User: The target is a YdhG-like domain-containing protein from Flavobacteriaceae, possibly just one domain of it.

Target sequence: MEHETITNPLYIDVALRRMIKKHLPHLQIRKDDSSGFEAAGTIPTQQGKQKVDGFYFASTVPKPNDCRLYFFPIYTDPSLFENLDPVLRKCLKGKSCFHIKKMDDSLKSSIEAMIDKGISLYKEKGLLTS

The starting design, a 72-residue minibinder: MSKKEKKLLKEFKKKMKKKMKEFNKKYGEDLNVDDFDFEKYPEGNVDPDILEDMAHVVSYQFGPKFKEFVDQ

Structure prediction before any mutation:
């Protein structure tokens, strides 16, 4: 079996969206179109000064040379992600945005593990329906 | 942080403050640009990728309705 590495930003985006959608219906999808993707929790709460029907979780935005994964849990609770896979951490720009230029099976698994941790965090905070 | 980098952060903060004033007026809100530390966030590195990340984080930190407003 040959390992496949995805280098097309649109295909990386499809893969990222599928990883996040695995957590439906605990998440809700606010946007899923050619311009981008956005997911949030499902428990009405407060975010900033706004009442929201779910706390922001993650977004994807395909770019010409990479796909951006905005992952809000690592911004809000960075200590939870101290042991993030080093290859994945090198993709992180600023405090919440991963620039994914290529994705092999190892990086895919690392992203899935990170997303799982974010889901667990949001469940613990009472932000997701059971 | 260089003089050029401080100017970029100041211009970015000014732009965000303008958006917050418009949002506050339209929706009757009281967002305050000083509730986010624009100078500390980049941790001494101001480049386009960091500014883009900061714009995303600030917008969601003040709420997804504000994020949607900024994107328009």
């Amino acid at each position: 079996m040959e390992h496949e590495t995805i280098t097309n930003p649109l295909y990386i985006d499809v893969a990222l969206r599928r990883m996040i959608k695995k957590h439906l219906p605990h998440l809700q999808i606010r946007k899923d179109d050619s311009s981008g993707f956005e997911a949030a929790g499902t428990i009405p709460t407060q975010q900033g000064k706004q009442k929201v029907d779910g706390f922001y979780f993650a977004s994807t935005v395909p770019k010409p040379n990479d796909c951006r994964l905005y992952f809000f849990p690592i911004y809000t609770d960075p200590s939870l992600f101290e042991n993030l896979d080093p290859v994945l951490r090198k993709c992180l720009k600023g405090k919440s945005c991963f620039h994914i230029k290529k994705m092999d099976d190892s990086l895919k698994s690392s992203i899935e593990a990170m997303i799982d941790k974010g889901i667990s965090l949001y469940k613990e905070k009472g932000l997701l329906t059971s | 942080m260089s003089k050029k980098e401080k100017k970029l952060l100041k211009e970015f903060k000014k732009k965000m403050k303008k958006k917050m004033k418009e949002f506050n007026k339209k929706y009757g809100e009281d967002l305050n640009v000083d509730d986010f530390d624009f100078e500390k966030y980049p941790e001494g590195n101001v480049d386009p990728d960091i500014l883009e990340d900061m714009a995303h984080v600030v917008s969601y930190q003040f709420g997804p309705k504000f994020k949607e407003f900024v994107d328009q």

What is the site like?

Advisor: It combines the target's aromatic Y56, Y70, F72 and Y75 with basic K63 and R68, a stretch from K93 to H99, and another from Q47 to V52. The binder lays its second helix across this surface, with loops and the start of its third helix alongside. All structures and binding changes here are a computer model's assessments of predicted interfaces, not measurements.

User: Each step edits the template, meaning the best design so far. What do D53N and Y60M, in the second helix, do?

Advisor: The modelled interaction gets stronger, and this becomes the template. Binder D53 hydrogen-bonds to the target's S96 and the K95–C97 backbone; neutral N53 bonds instead to H99 and the K93 backbone, still touching C97. M60 gives up tyrosine's contact with target E38 but keeps packing against target Y56 and F72, which suit a flexible, nonpolar side chain. Either edit could account for the gain.

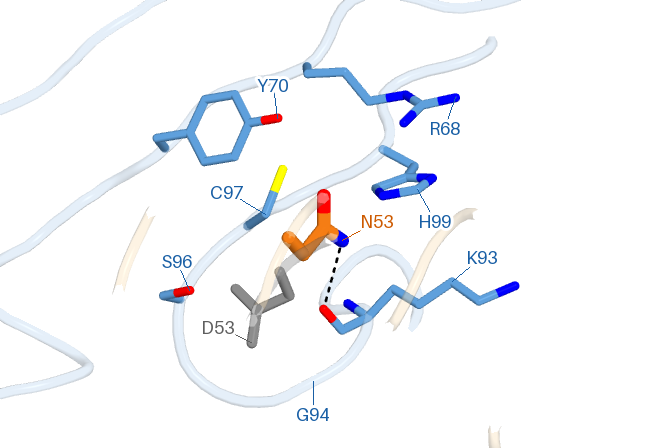
D53N, with the old side chain gray, the new one orange, and target residues including K93, C97 and H99 blue. Each close-up shows one of several predicted models, with close polar atoms joined by dashes; only those that persist from model to model count as bonds in the text.

User: What about K40V, E43L and H56N?

Advisor: The modelled interaction gets much weaker, and no reliable pose emerges. In the binder's loop, K40 only grazes target K95, but E43 forms a salt bridge with it that leucine cannot make. Binder H56 rests against target Y56 and Y70, where a ring plausibly fits better than a small amide. The template stays.

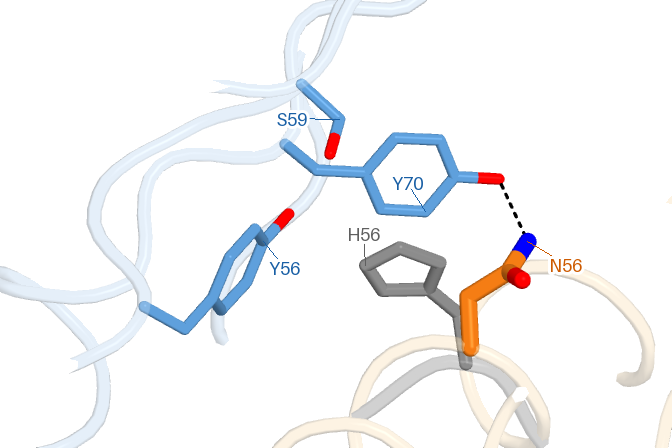
H56N beside target Y56, S59 and Y70.

User: And N53T, V57A and P64F?

Advisor: Together they are computed to be strongly unfavorable. Binder T53 still touches target C97 but loses the hydrogen bonds to K93 and H99. Alanine gives up V57's packing against target F72, Y75 and S96, and F64, in the third helix, leaves target V52 without settling elsewhere. All three positions lose contact, so none can be singled out.

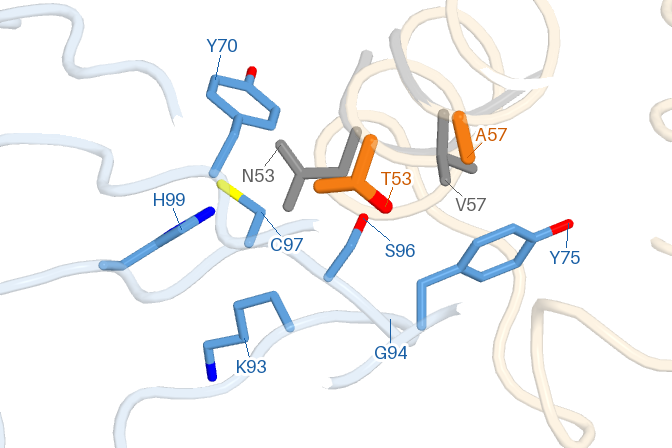
N53T and V57A near target Y75, K93, S96, C97 and H99.

User: How do V57N, Q61Y and K65D fare?

Advisor: The modelled interaction weakens sharply, leaving no trustworthy pose. Asparagine puts a polar group where binder V57 meets the target's aromatic rings, and tyrosine adds bulk where Q61 hydrogen-bonds to target Y75. Either could be costly. Binder K65 hardly reaches target Q50, though reversing its charge may also matter.

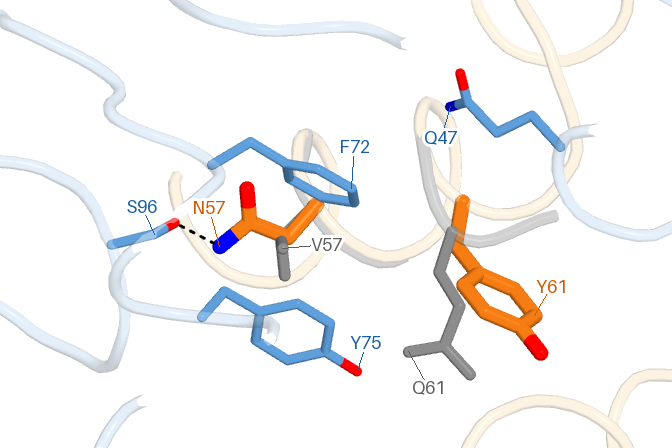
V57N and Q61Y with target Q47, F72, Y75 and S96.

User: What if N53D is paired with H56D?

Advisor: That is computed to be highly unfavorable, and the placement becomes uncertain. Aspartate already occupies binder position 53 in the starting design, which does have a pose, so suspicion falls on H56D or the pairing. It replaces a ring lying against target Y56 and Y70 with a charge, close to the acidic binder residues E52 and D53.

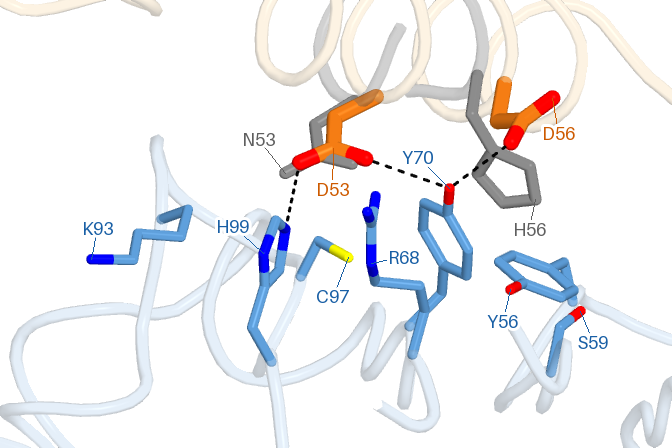
N53D and H56D among target Y56, R68, Y70, K93 and H99.

User: What happens with Y41L and E52W?

Advisor: The modelled interaction is far weaker, with no dependable pose. The binder's loop residue Y41 lies against target G94 and K95 and hydrogen-bonds to S96, while E52 forms salt bridges with target K63 and R68. Leucine lacks the hydroxyl and tryptophan lacks the charge, so both edits remove chemistry that matches its surroundings.

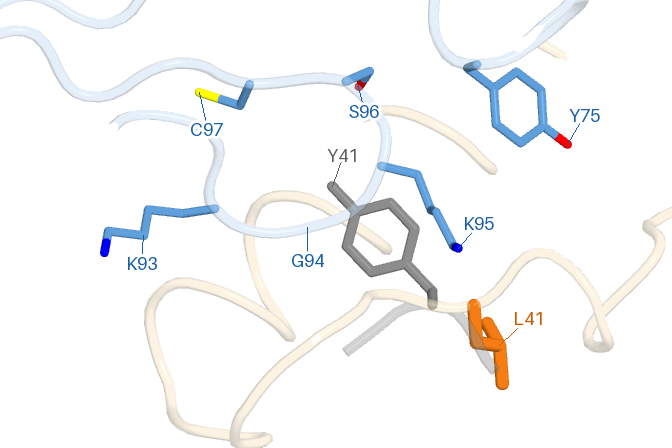
Y41L next to target G94, K95 and S96.

User: And F23M with F62I?

Advisor: The pair is computed to be very unfavorable, and the binder cannot be placed with confidence. Contacts explain little: binder F23, in the first helix, and F62, in the second, only brush the target around Q50. These rings may support the binder's own fold, but that is an inference.

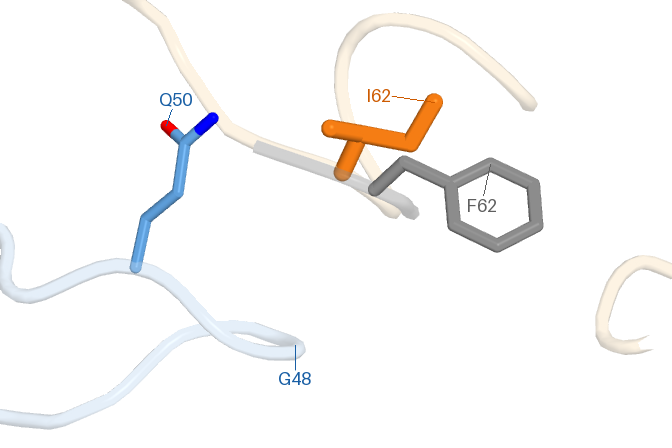
F62I near target G48 and Q50.

User: How about P64D and K65R, in the third helix?

Advisor: The modelled interaction gets weaker. Binder D64 gains a salt bridge with target R30, and R65 lies against target Q50 with a backbone hydrogen bond. However, proline's packing on target V52 disappears, as does binder M60's on F72. The new polar contacts apparently fail to repay the nonpolar ones lost.

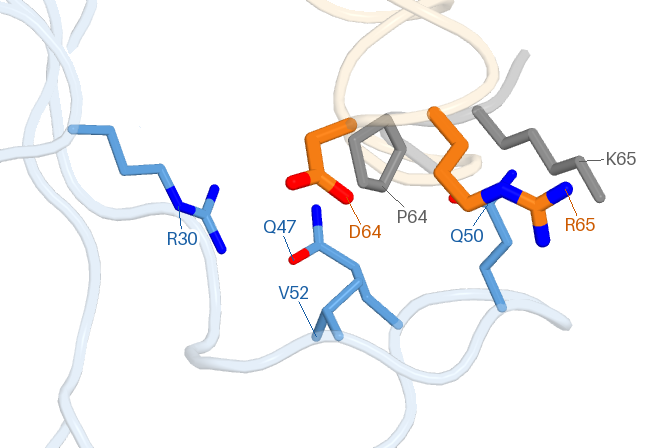
P64D and K65R with target R30, Q47, Q50 and V52.

User: What does Y41V do alone?

Advisor: It is computed to be unfavorable. Valine scarcely reaches target K95, losing tyrosine's packing there and on G94, along with the hydrogen bond to S96. Binder F36 also slips off target Y75, and E43 stops packing on K95. The large ring seems to help seat this whole binder loop.

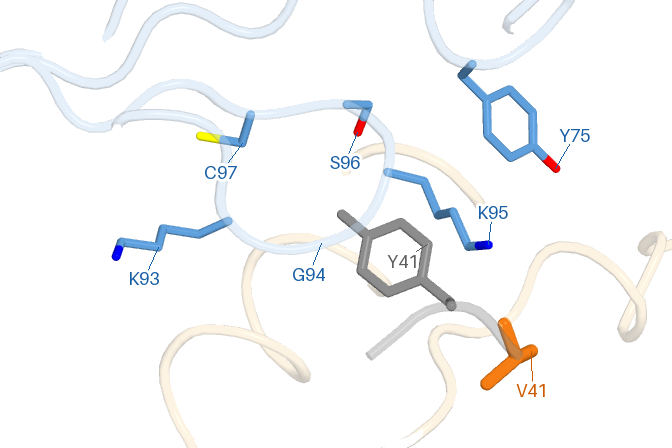
Y41V facing target Y75, G94, K95 and S96.

User: And I50P?

Advisor: The modelled interaction becomes much weaker, without a credible pose. Binder I50 packs against target K93 from early in the second helix. Proline offers less reach and has no backbone NH, so it may both lose that contact and distort the helix.

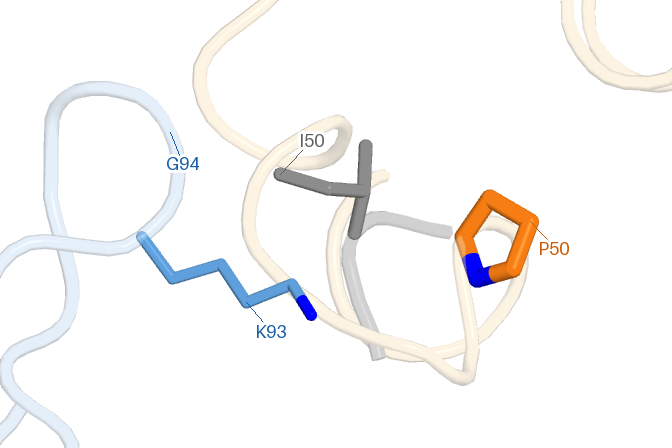
I50P, overlaid on the earlier design's pose, with target K93 and G94.

User: What comes of L31F and K65Q?

Advisor: They weaken the modelled interaction. Locally things look improved: the binder's loop residue F31 packs on target K49, which leucine only skims, and Q65 makes a backbone hydrogen bond to target Q50. Elsewhere, binder E43 loses its salt bridge to K95 and M60 leaves F72, which may outweigh the gains.

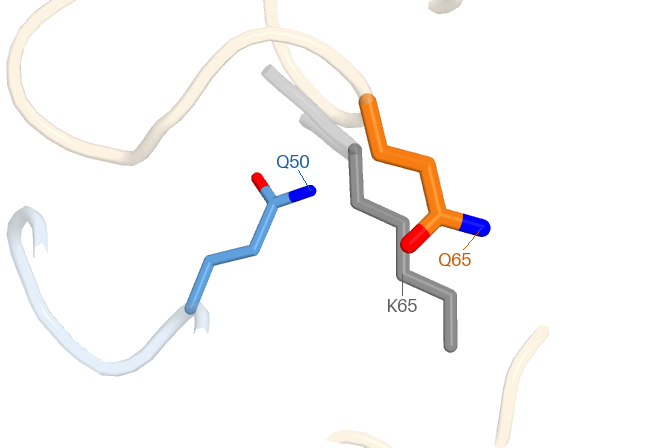
K65Q beside target Q50.

User: What about F36H, D47E and N53E?

Advisor: This set is computed to be strongly unfavorable. Binder H36 stays on target Y75 and adds a hydrogen bond, but E47 drops the salt bridge that binder D47 makes with target K93. E53 keeps target H99 and reaches R68, yet leaves the K93 backbone. Binder Y41 also loses its bond to S96, and E43 lets go of K95, so a looser hold on the target's K93–S96 loop is a likely cause.

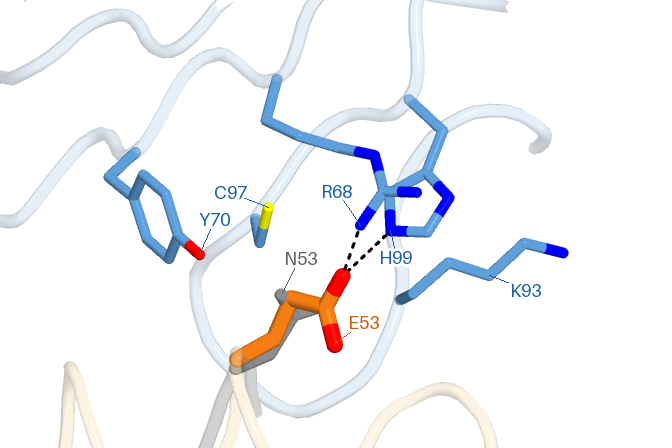
N53E among target R68, Y70, K93, C97 and H99.

User: And D30L with E52M?

Advisor: The modelled interaction gets weaker. Binder D30, in a loop, pairs with target K49, and binder E52 with target K63 and R68. The nonpolar replacements cannot form salt bridges and make only glancing contact. These basic patches appear to prefer acidic partners, though each edit's share is unknown.

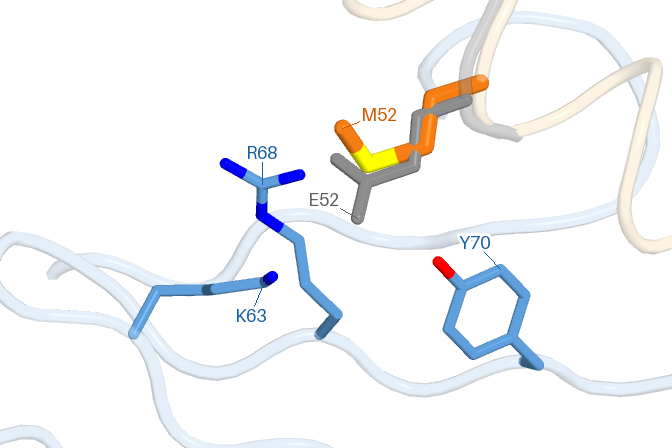
E52M opposite target K63, R68 and Y70.

User: What does N53Q do?

Advisor: The modelled interaction weakens greatly. Glutamine keeps the amide and hydrogen-bonds to target S96 and the K93, K95 and S96 backbone, but it loses H99. Meanwhile, binder E52 loses its salt bridge to target R68, and binder H56 its packing on target Y56, despite gaining a hydrogen bond there. One extra methylene seems enough to unsettle the neighbors.

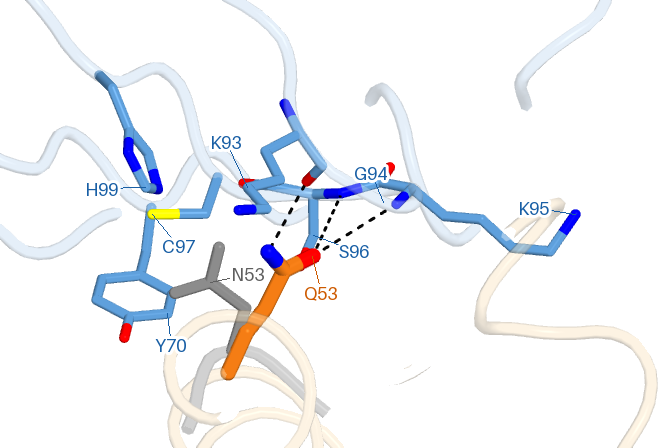
N53Q with target Y70, K93, K95, S96, C97 and H99.

User: How does I50M fare?

Advisor: It is computed to be favorable, and M50 joins the template. Methionine keeps isoleucine's contact with target K93 and extends to G94, while binder Y41 picks up packing on target Y75. A longer, unbranched side chain probably follows this target loop more closely.

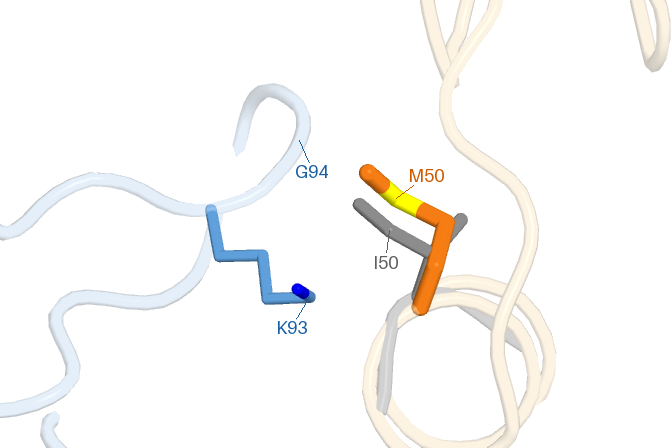
I50M against target K93 and G94.

User: And N53F?

Advisor: The modelled interaction gets far weaker, and no convincing pose remains. Phenylalanine cannot reproduce binder N53's hydrogen bonds to target H99 and the K93 backbone, and it is probably too large for the space beside target C97.

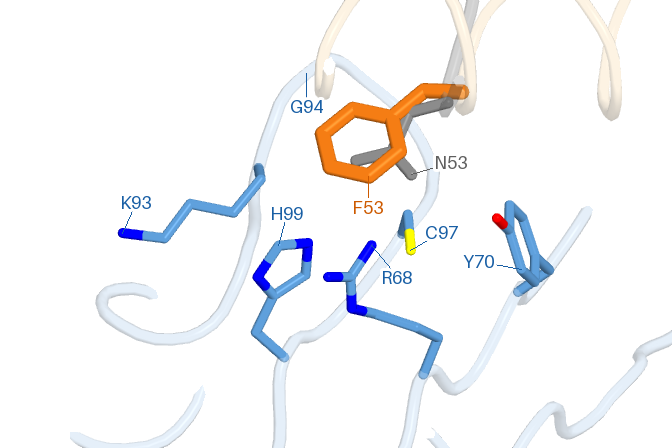
N53F surrounded by target Y70, K93, C97 and H99.

User: What about E52N and Q61M?

Advisor: Their combination is computed to be highly unfavorable. Binder N52 trades the salt bridges with target K63 and R68 for a hydrogen bond to Y70. M61 still touches target Y75 but cannot keep glutamine's hydrogen bond, and binder M60 comes off F72. Any of these losses could contribute.

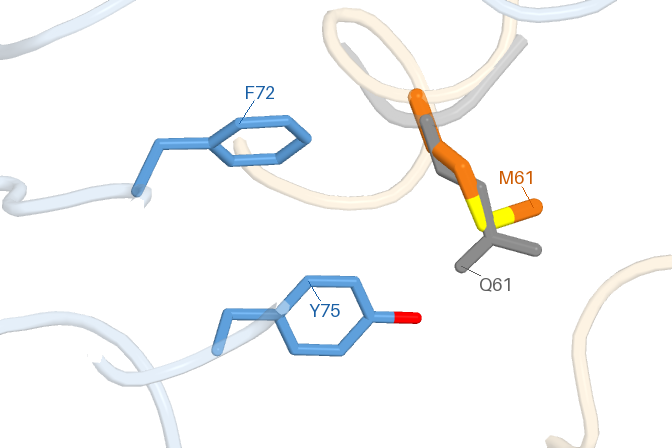
Q61M near target F72 and Y75.

User: What happens with Y41F and K65E?

Advisor: The modelled interaction is much weaker. Binder F41 still packs on target Y75 and K95, but loses G94 and the hydrogen bonds to S96 and the K95 backbone. E65 keeps the backbone bond to target Q50. That points toward the missing hydroxyl, although the charge reversal cannot be excluded.

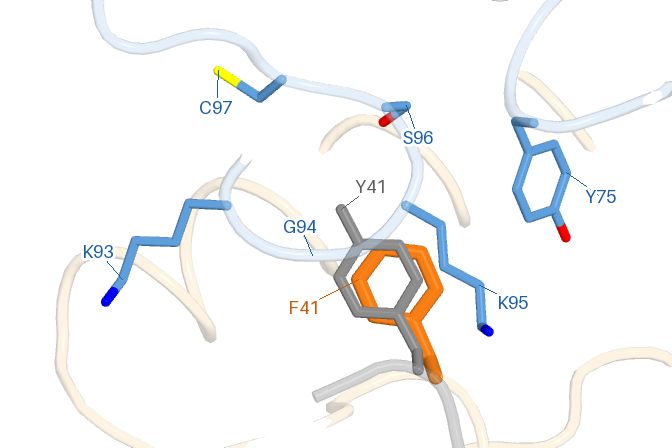
Y41F with target Y75, G94, K95 and S96.

User: And F23Y, Q61H and G63A?

Advisor: The modelled interaction gets stronger, and all three enter the template. Binder H61 preserves glutamine's hydrogen bond and packing with target Y75. The methyl of A63, in a binder loop, packs on target Q50, which glycine barely meets, while Y23 remains peripheral. Binder F62 gains a backbone-to-backbone hydrogen bond with target K49, and L31 packs there as well. A snugger fit along this edge may explain the gain, but no edit is isolated.

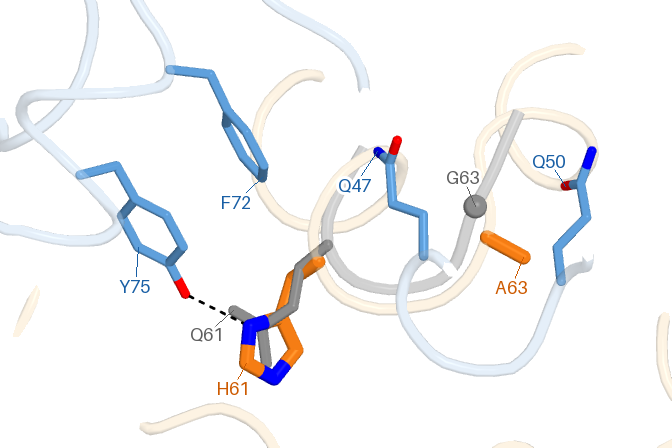
Q61H and G63A with target Q47, Q50, F72 and Y75.

User: Which design comes out best overall?

Advisor: The one carrying F23Y, I50M, D53N, Y60M, Q61H and G63A. Its modelled interaction is far stronger than the starting design's, and its interface is predicted with confidence.

Its sequence: MSKKEKKLLKEFKKKMKKKMKEYNKKYGEDLNVDDFDFEKYPEGNVDPDMLENMAHVVSMHFAPKFKEFVDQ

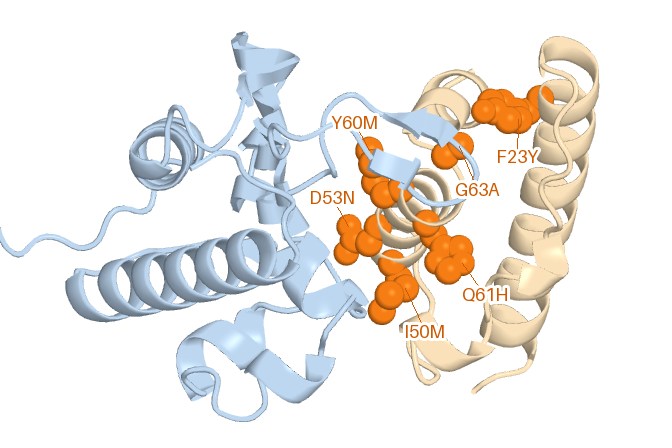
The whole final complex, with the target pale blue, the binder pale orange and side chains that differ from the start as orange spheres.

User: So what does this target want from a binder?

Advisor: The predictions favor a close fit to the target's K93–H99 stretch. That means asparagine at binder position 53, bonding to H99 and the K93 backbone, methionine at 50 against K93 and G94, and tyrosine at 41, offering both a ring and a hydroxyl. These positions have support from single edits.

The rest is less certain, since it rests on grouped edits. The target's aromatic patch appears to suit histidine at binder position 56, nonpolar valine and methionine at 57 and 60, and a hydrogen-bonding residue at 61. Acids at binder positions 30, 43, 47 and 52 match target K49, K95, K93 and the K63/R68 pair, respectively. Alanine at binder 63 and proline at 64 fit against the target's Q47–V52 edge.

The predictions argue against lengthening or enlarging binder residue 53, shrinking 41, putting proline at 50, or removing those acids. Caution also applies to replacing the rings at binder 23 and 62 with nonaromatic residues, however little they touch the target. A new contact is a poor guide by itself, because several designs gain one while losing others and end up with weaker predicted binding.